Mutating a minibinder against phosphoserine phosphatase

The target was phosphoserine phosphatase from Pseudomonadota: MKARKARFDAVCFDFDSTLTGLEGIDELARRAGVETAIAPLTALAMDGAVALDEVYSRRLEILRPDRAAVSWLGARYLEEMVPGADTTVDALHQAGVAVYIVSGGLREAILPSAAKLGILPERVHAVGIEFGADGLFKDFDRISPLVKSDGKAVICHTLFQDHGAIALVGDGSSDVAAKTSGAYVIGFGGVAAREIVRREADIFISGPSLTGILDVLFEGPKPT

The starting binder was: SEEEELRRRMRYSIEFLQKRYGMTPEQAAEALLEAIKKIYEEELARYPPGSKEYEEKKKEYEKKLKLNEKIYEEVKKELEEEEKKQ

Backbone model:
Amino acid sequence: MKARKARFDAVCFDFDSTLTGLEGIDELARRAGVETAIAPLTALAMDGAVALDEVYSRRLEILRPDRAAVSWLGARYLEEMVPGADTTVDALHQAGVAVYIVSGGLREAILPSAAKLGILPERVHAVGIEFGADGLFKDFDRISPLVKSDGKAVICHTLFQDHGAIALVGDGSSDVAAKTSGAYVIGFGGVAAREIVRREADIFISGPSLTGILDVLFEGPKPT
Amino acid sequence: SEEEELRRRMRYSIEFLQKRYGMTPEQAAEALLEAIKKIYEEELARYPPGSKEYEEKKKEYEKKLKLNEKIYEEVKKELEEEEKKQ
Repeated sequence: MKARKARFDAVCFDFDSTLTGLEGIDELARRAGVETAIAPLTALAMDGAVALDEVYSRRLEILRPDRAAVSWLGARYLEEMVPGADTTVDALHQAGVAVYIVSGGLREAILPSAAKLGILPERVHAVGIEFGADGLFKDFDRISPLVKSDGKAVICHTLFQDHGAIALVGDGSSDVAAKTSGAYVIGFGGVAAREIVRREADIFISGPSLTGILDVLFEGPKPT
Repeated sequence: SEEEELRRRMRYSIEFLQKRYGMTPEQAAEALLEAIKKIYEEELARYPPGSKEYEEKKKEYEKKLKLNEKIYEEVKKELEEEEKKQ
């Protein structure tokens, strides 16, 4: 029996297209029948042609997801978890590694998947949504760093200061932007293989299973 | 260059809309330009008409929109030509 040492004190996961095979805003748009209005905004946010926080707000004001829609998305996320996500998070937990979710997605929709993975609610950094007493959309956390393109870097920098060695696993340009935080960025291409991520991440793992990142996370003891 | 990186990103956006929503390159380019135009109009409306800030942003957005139109047209044509070869 040979225990492998973790290379990192904490690992942060993007959620959409990394722990789950879905993009949550697009799923909500499909449900609401507003895909035509939402789709180009999503594309613009992904490529950085327009400021992310402006696109985020515009998509939410078109969608105005109620409590039922967010609950539905939570169930959809559970149905579409990426192969090997549970195995990977279990291995990290068994090694005593702190596991976080750091996402621009809707926190309330992510929490059921986090619970299934054994990730505590306080380690789920995502965008909060507010409902009125009638369950209708009221607002979202407009001041969250995670509505902006550099928000993951902000959150990961805080975690870097708290933990020391951290990794971020993600699929998008906002994930590779987090390299400035001190995080080691692992690009995951099992859902969407993006050229900017392949080019700019510290390492790229093509998938399809998320377990492919374990050899990056657990190779022998770090030099001291 | 900055323009080469923008072209790469715009091509990705068109391909994303093709793969996920079944749009043609023409449909995707049109949808993206329409969204950008609307965003710029709404952002510009935040400034008092006739102010210094309004005029500066108007010129900025007009320049950016022309560049976007040019690049989306070029990328659309490239993708259409690639589809003919397949």

Every structure and binding change here was predicted by computer, and none was observed in an experiment.

1. We begin with N68R, in the binder's third helix, where Asn68 had no steady contact with the target. So here's the deal with this variant: it was predicted to bind better than the starting design. Arg68 formed a salt bridge with target Asp47 and rested against Ala49, probably because its long, positive side chain could reach an acid that asparagine could not. This variant became the reference, the design on which further mutations were made and judged.

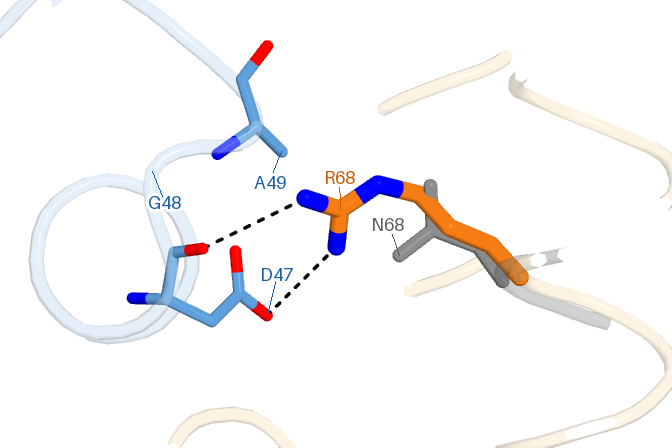
N68R beside target Asp47, Gly48 and Ala49, with the old side chain gray, the new one orange and target residues blue. Each close-up shows one of several predicted models, with close polar atoms joined by dashes; the text goes by what most predictions agree on, which may be fewer bonds.

2. Next came F16W and Y21H, in the first helix. Phe16 had touched target Thr42, Ala43 and Met46, while Tyr21 hydrogen-bonded to Asp26 and lay against Glu35 and Ala39. This variant probably bound better, going by the prediction. Trp16 spanned target Asp26, Ala39, Thr42 and Met46, and His21 hydrogen-bonded to Glu35. Tryptophan's broader ring may have covered more surface, though neither mutation was tested alone. Both entered the reference.

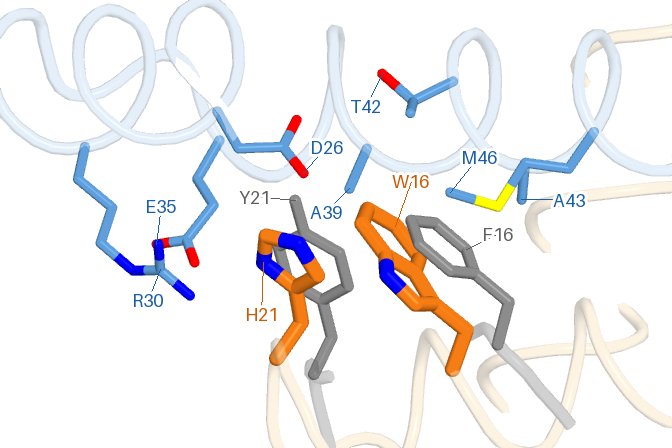
F16W and Y21H among target Asp26, Glu35, Ala39, Thr42 and Met46.

3. E5F and L32I replaced Glu5, which had a salt bridge to target Arg199, and the second helix's Leu32, which touched target Pro40, Ala43 and Leu44. The predicted effect on binding was negative. Phe5 found no lasting partner, and Ile32 lost Pro40. Either the missing charge pair or the altered branching could have been responsible, and the reference stood.

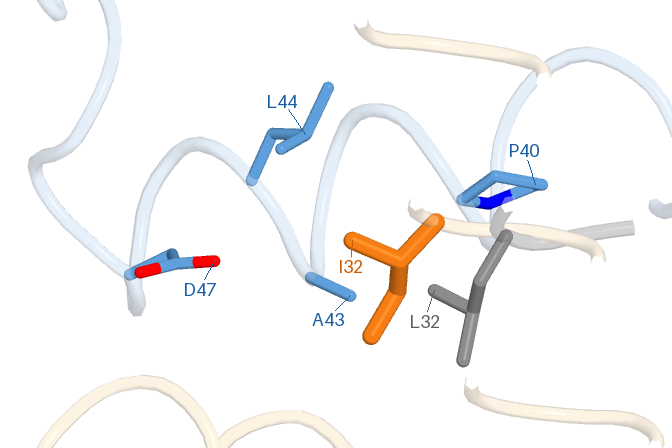
L32I near target Pro40, Ala43 and Leu44.

4. E5D and R68N changed the binder's salt-bridge partners for target Arg199 and Asp47. When assessed, this variant was predicted to perform much like the reference, which was kept. Both bridges vanished, and Asp5 sat near the like-charged target Glu200. New bonds from binder Arg20 and His21 to target Asp26 may have compensated, but the contacts did not clearly explain the tie.

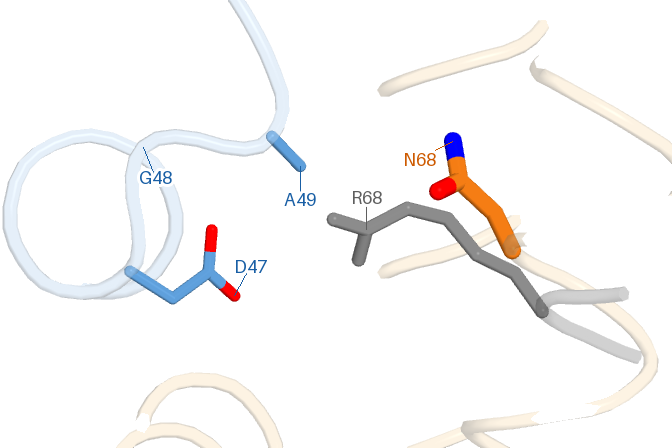
R68N beside target Asp47, Gly48 and Ala49.

5. W16F, L17D and I36S came together. Trp16 had covered the patch around target Thr42, Leu17 had touched Ala39 and Ala43, and Ile36 had touched Leu44. Here's how it went: predicted binding was far worse, and the variant was dropped. The binder could not be placed reliably. Putting aspartate's charge against two alanines was a plausible cause, though it was not isolated.

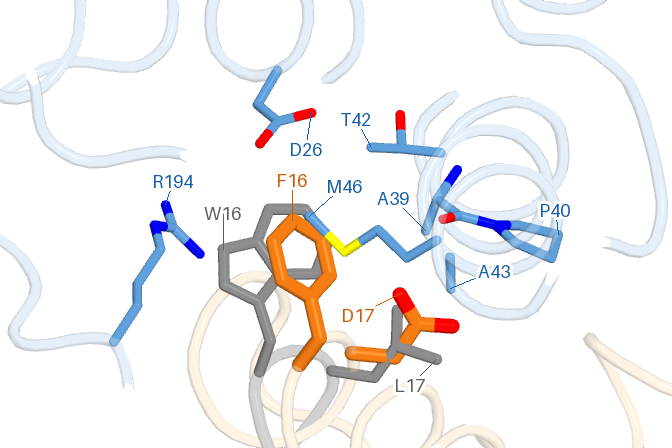
W16F and L17D with target Asp26, Ala39, Thr42, Ala43 and Met46.

6. Then came S13A, I36S and E42R. Ser13 had hydrogen-bonded to target Asp47 and the Ala43 backbone, Ile36 had leaned on Leu44, and Glu42 had paired with Arg58. By the model's account, this variant probably bound better. Ala13 sat against target Ala43, Ser36 only grazed Leu44, and Arg42 bridged to Glu54 and Glu61 despite the nearby positive Arg58. Two acidic partners may have outweighed that repulsion, but the credit could not be divided. All three mutations joined the reference.

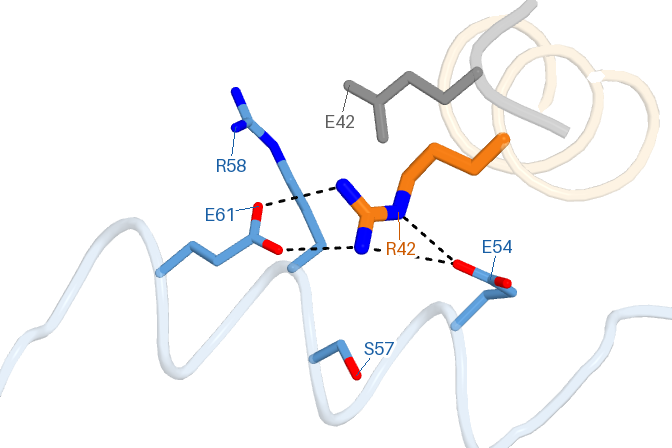
E42R near target Glu54, Arg58 and Glu61, with the old binder laid onto the new pose.

7. R20Q, I39V and Y72F changed one residue in each helix. Arg20 had been near target Arg30, Ile39 had nestled among Leu41, Leu44, Val50, Glu54 and Val55, and Tyr72 had brushed Leu44 and Asp47. The computed effect on binding was strongly negative, so the reference stayed. Gln20 skimmed target Arg30, Phe72 had no steady partner, and Val39 kept only Val50. The likeliest explanation was that valine underfilled a largely hydrophobic patch.

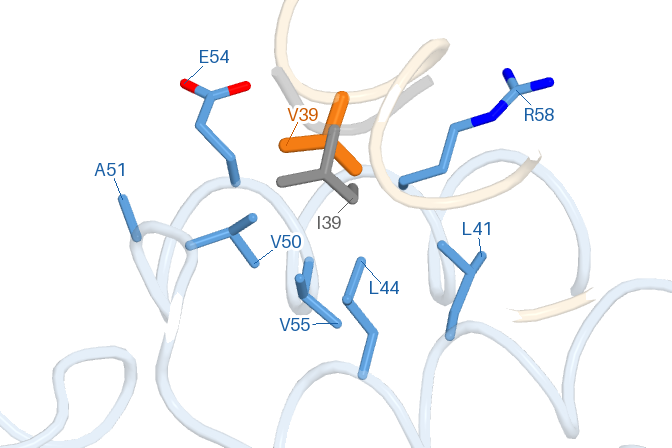
I39V among target Leu41, Leu44, Val50, Glu54 and Val55.

8. S36E and E43I both lay in the second helix, where Ser36 had grazed target Leu44 and Glu43 had hydrogen-bonded to the backbone of Ala51. In the modelled comparison, this variant underperformed the reference and was set aside. Glu36 now pressed on target Leu44, and Ile43 on Glu54. Each paired a charged side chain with a greasy one, probably a poor trade for the hydrogen bond.

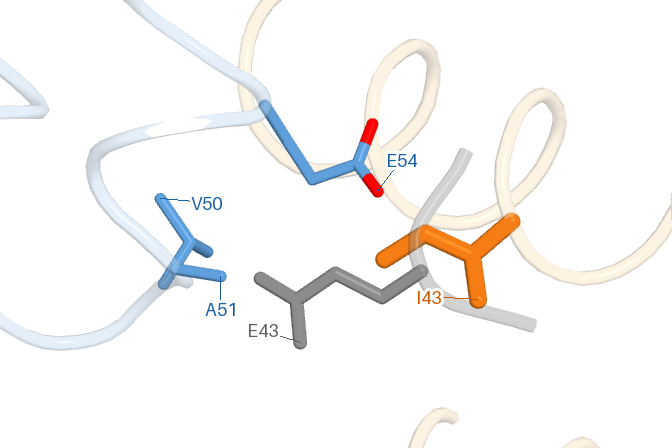
E43I beside target Val50, Ala51 and Glu54.

9. E5I and M10A replaced Glu5, the partner of target Arg199, and Met10, which scarcely reached target Asp47. So here's the deal with this pair: predicted binding was worse, and neither was kept. Ile5 made no stable contact, and Ala10 remained marginal. As with E5F, losing the negative charge near Arg199 may have hurt, although the variant containing E5D had lost the bridge itself without a net cost.

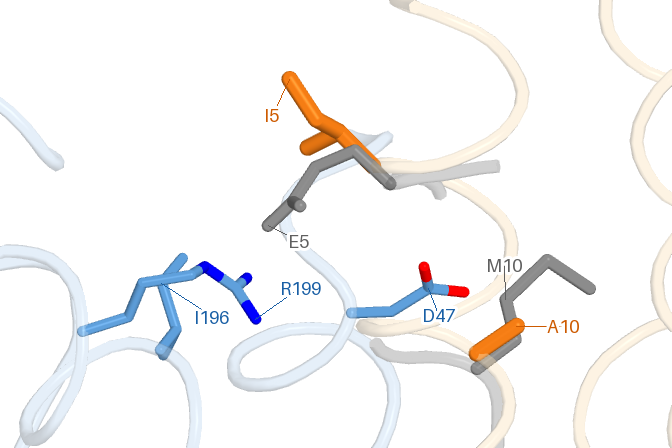
E5I and M10A with target Asp47, Ile196 and Arg199.

10. L17R was a single mutation in the first helix, where Leu17 lay against target Ala39, Pro40 and Ala43. This variant probably bound far worse, according to the prediction, and was discarded. No dependable bound arrangement emerged. That small nonpolar patch presumably offered arginine neither room nor a countercharge.

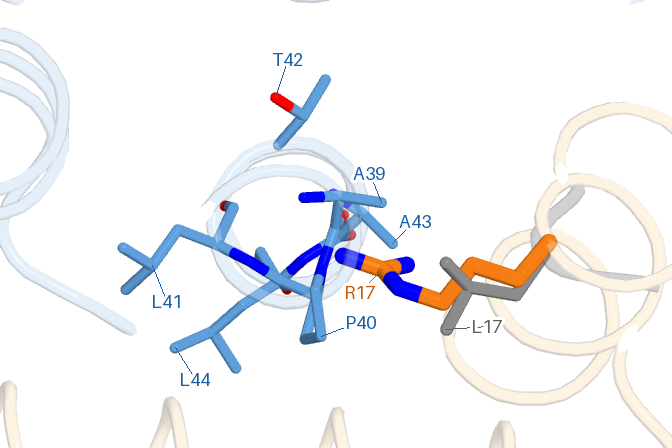
L17R near target Ala39, Pro40 and Ala43, with the variant laid onto the earlier design's pose.

11. L17F put an aromatic ring where Leu17 had met those same three target residues. The predicted effect on binding was sharply negative, leaving the reference unchanged. Again the binder's placement was uncertain. Since phenylalanine is also hydrophobic, this suggested that size and shape mattered here too.

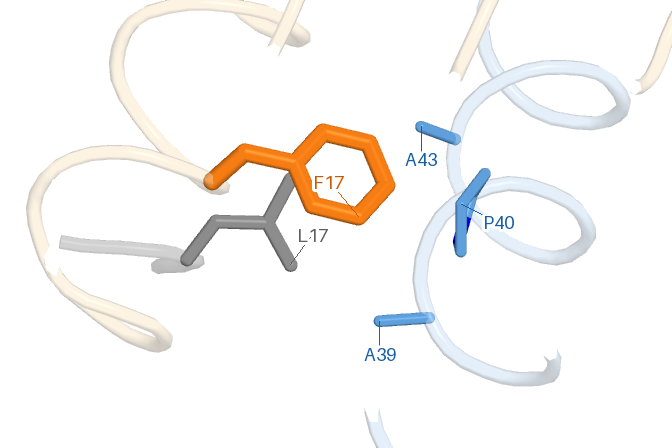
L17F beside target Ala39, Pro40 and Ala43.

12. R9M, L17M and R46H followed. Arg9 had hydrogen-bonded to the backbone of target Asp47, Leu17 had occupied its nonpolar patch, and Arg46 had bridged to Asp53 and Glu54. On assessment, predicted binding fell far below that of the reference, which was retained. The binder shifted, bringing Met9 to target Glu54, Val55 and Arg58, Met17 to Thr36, and His46 to Leu136. Changing several anchors at once probably unsettled the original fit.

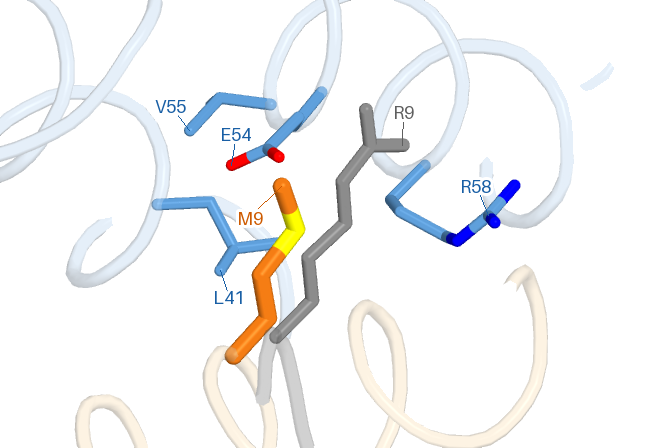
R9M near target Glu54, Val55 and Arg58, with the old binder laid onto the new pose.

13. A13Y and L17I changed two binder residues a helical turn apart, both touching target Ala43. Here's the story with this variant: it was predicted to bind far worse and went no further. There was no trustworthy complex to inspect. Tyrosine may have been too bulky for alanine's space, or isoleucine's branching may have spoiled the fit.

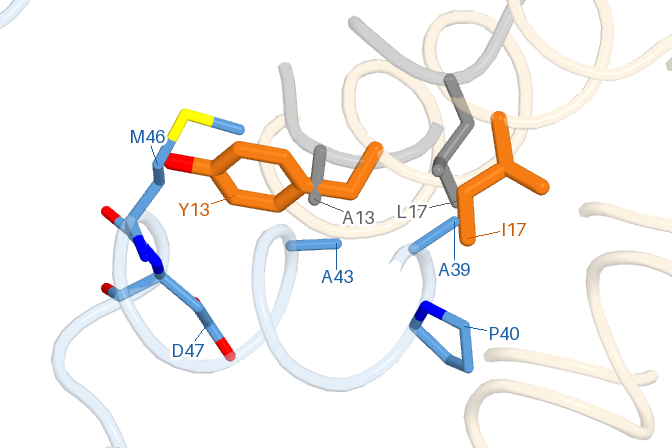
A13Y and L17I with target Ala39, Pro40, Ala43 and Asp47.

14. Y12Q and R42Q replaced Tyr12, which rested on target Met46 and Arg194, and Arg42, which bridged to Glu54 and Glu61. The variant probably bound worse, as computed, so the reference held. Gln12 only brushed target Arg194, Glu195 and Ile196, while Gln42 hydrogen-bonded to Arg58. That bond probably could not make up for the lost ring packing and salt bridges.

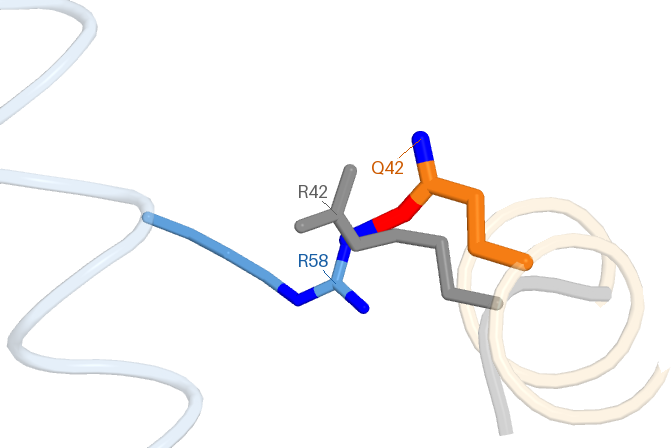
R42Q beside target Arg58, with the old binder laid onto the new pose.

15. A31K lengthened a second-helix residue that had sat directly against target Pro40. The expected effect on binding was heavily negative, and Ala31 stayed. The model found no convincing placement, perhaps because the helix approached the proline too closely to admit a long, charged side chain.

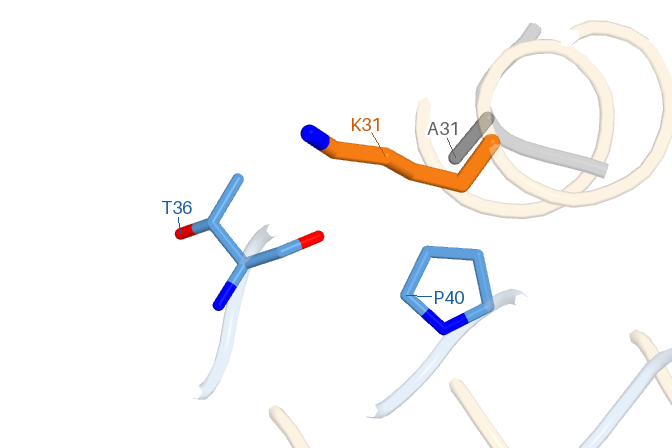
A31K near target Thr36 and Pro40, with the variant laid onto the earlier design's pose.

16. L6Y, W16R and I39L altered Leu6, which touched target Asp47, Trp16, which covered Asp26, Thr42, Ala43 and Met46, and Ile39, which filled the patch around Val50. Once assessed, this variant was predicted to trail the reference by a wide margin. Tyr6 met target Ala49. Arg16 bridged to Asp26 and kept Met46 but lost Thr42 and Ala43, while Leu39 touched Leu41, Val55 and Arg58, losing Leu44 and Val50. The new salt bridge apparently could not repay the lost packing, though no single mutation could be blamed.

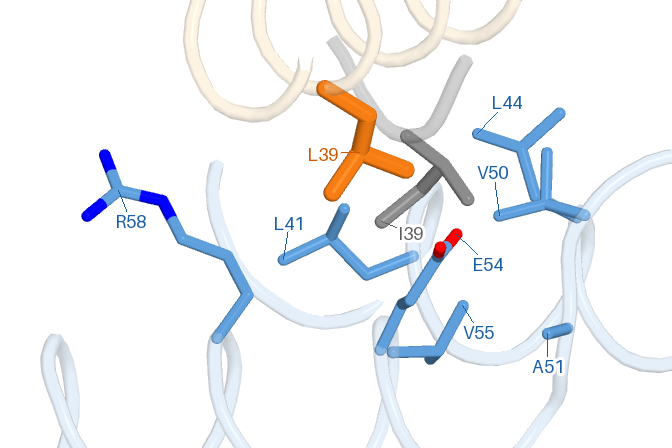
I39L among target Leu41, Leu44, Val50, Val55 and Arg58.

The best design was therefore variant 6, carrying S13A, F16W, Y21H, I36S, E42R and N68R. It was predicted to bind far better than the start, with a confidently modelled interface.

Its sequence was: SEEEELRRRMRYAIEWLQKRHGMTPEQAAEALLEASKKIYERELARYPPGSKEYEEKKKEYEKKLKLREKIYEEVKKELEEEEKKQ

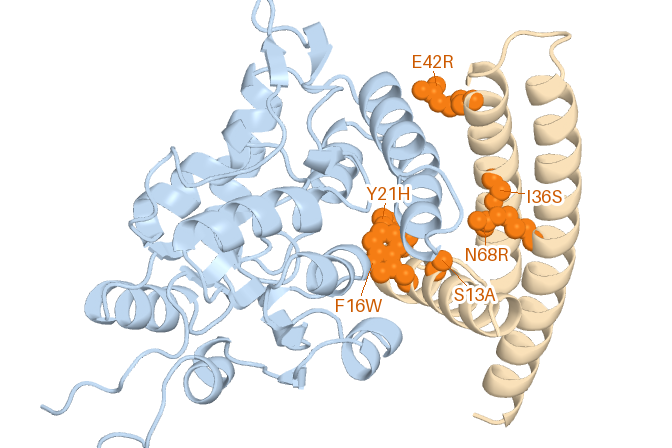
The whole final complex, with the target pale blue, the binder pale orange and the side chains that differ from the start as orange spheres.

So what did this target want? The predictions favored closely fitted nonpolar side chains along the target helix bearing Ala39, Pro40 and Ala43. The clearest cases were binder Leu17 and Ala31, where single mutations were very costly. Combined mutations also pointed to a small residue at binder position 13, aromatic rings at 12 and 16, and isoleucine at 39.

Around that core, the predictions favored complementary polar groups, notably binder Arg68 facing target Asp47, which helped alone but was dispensable in one combination. With less certainty, they favored binder Arg42 and Arg46 facing the acids around target Glu54, an acid at position 5 near target Arg199, and Arg9 and Glu43 bonding to the target backbone. They argued against putting charge or extra bulk into the tight core, and against assuming that similar hydrophobic residues were interchangeable at positions 17 and 39.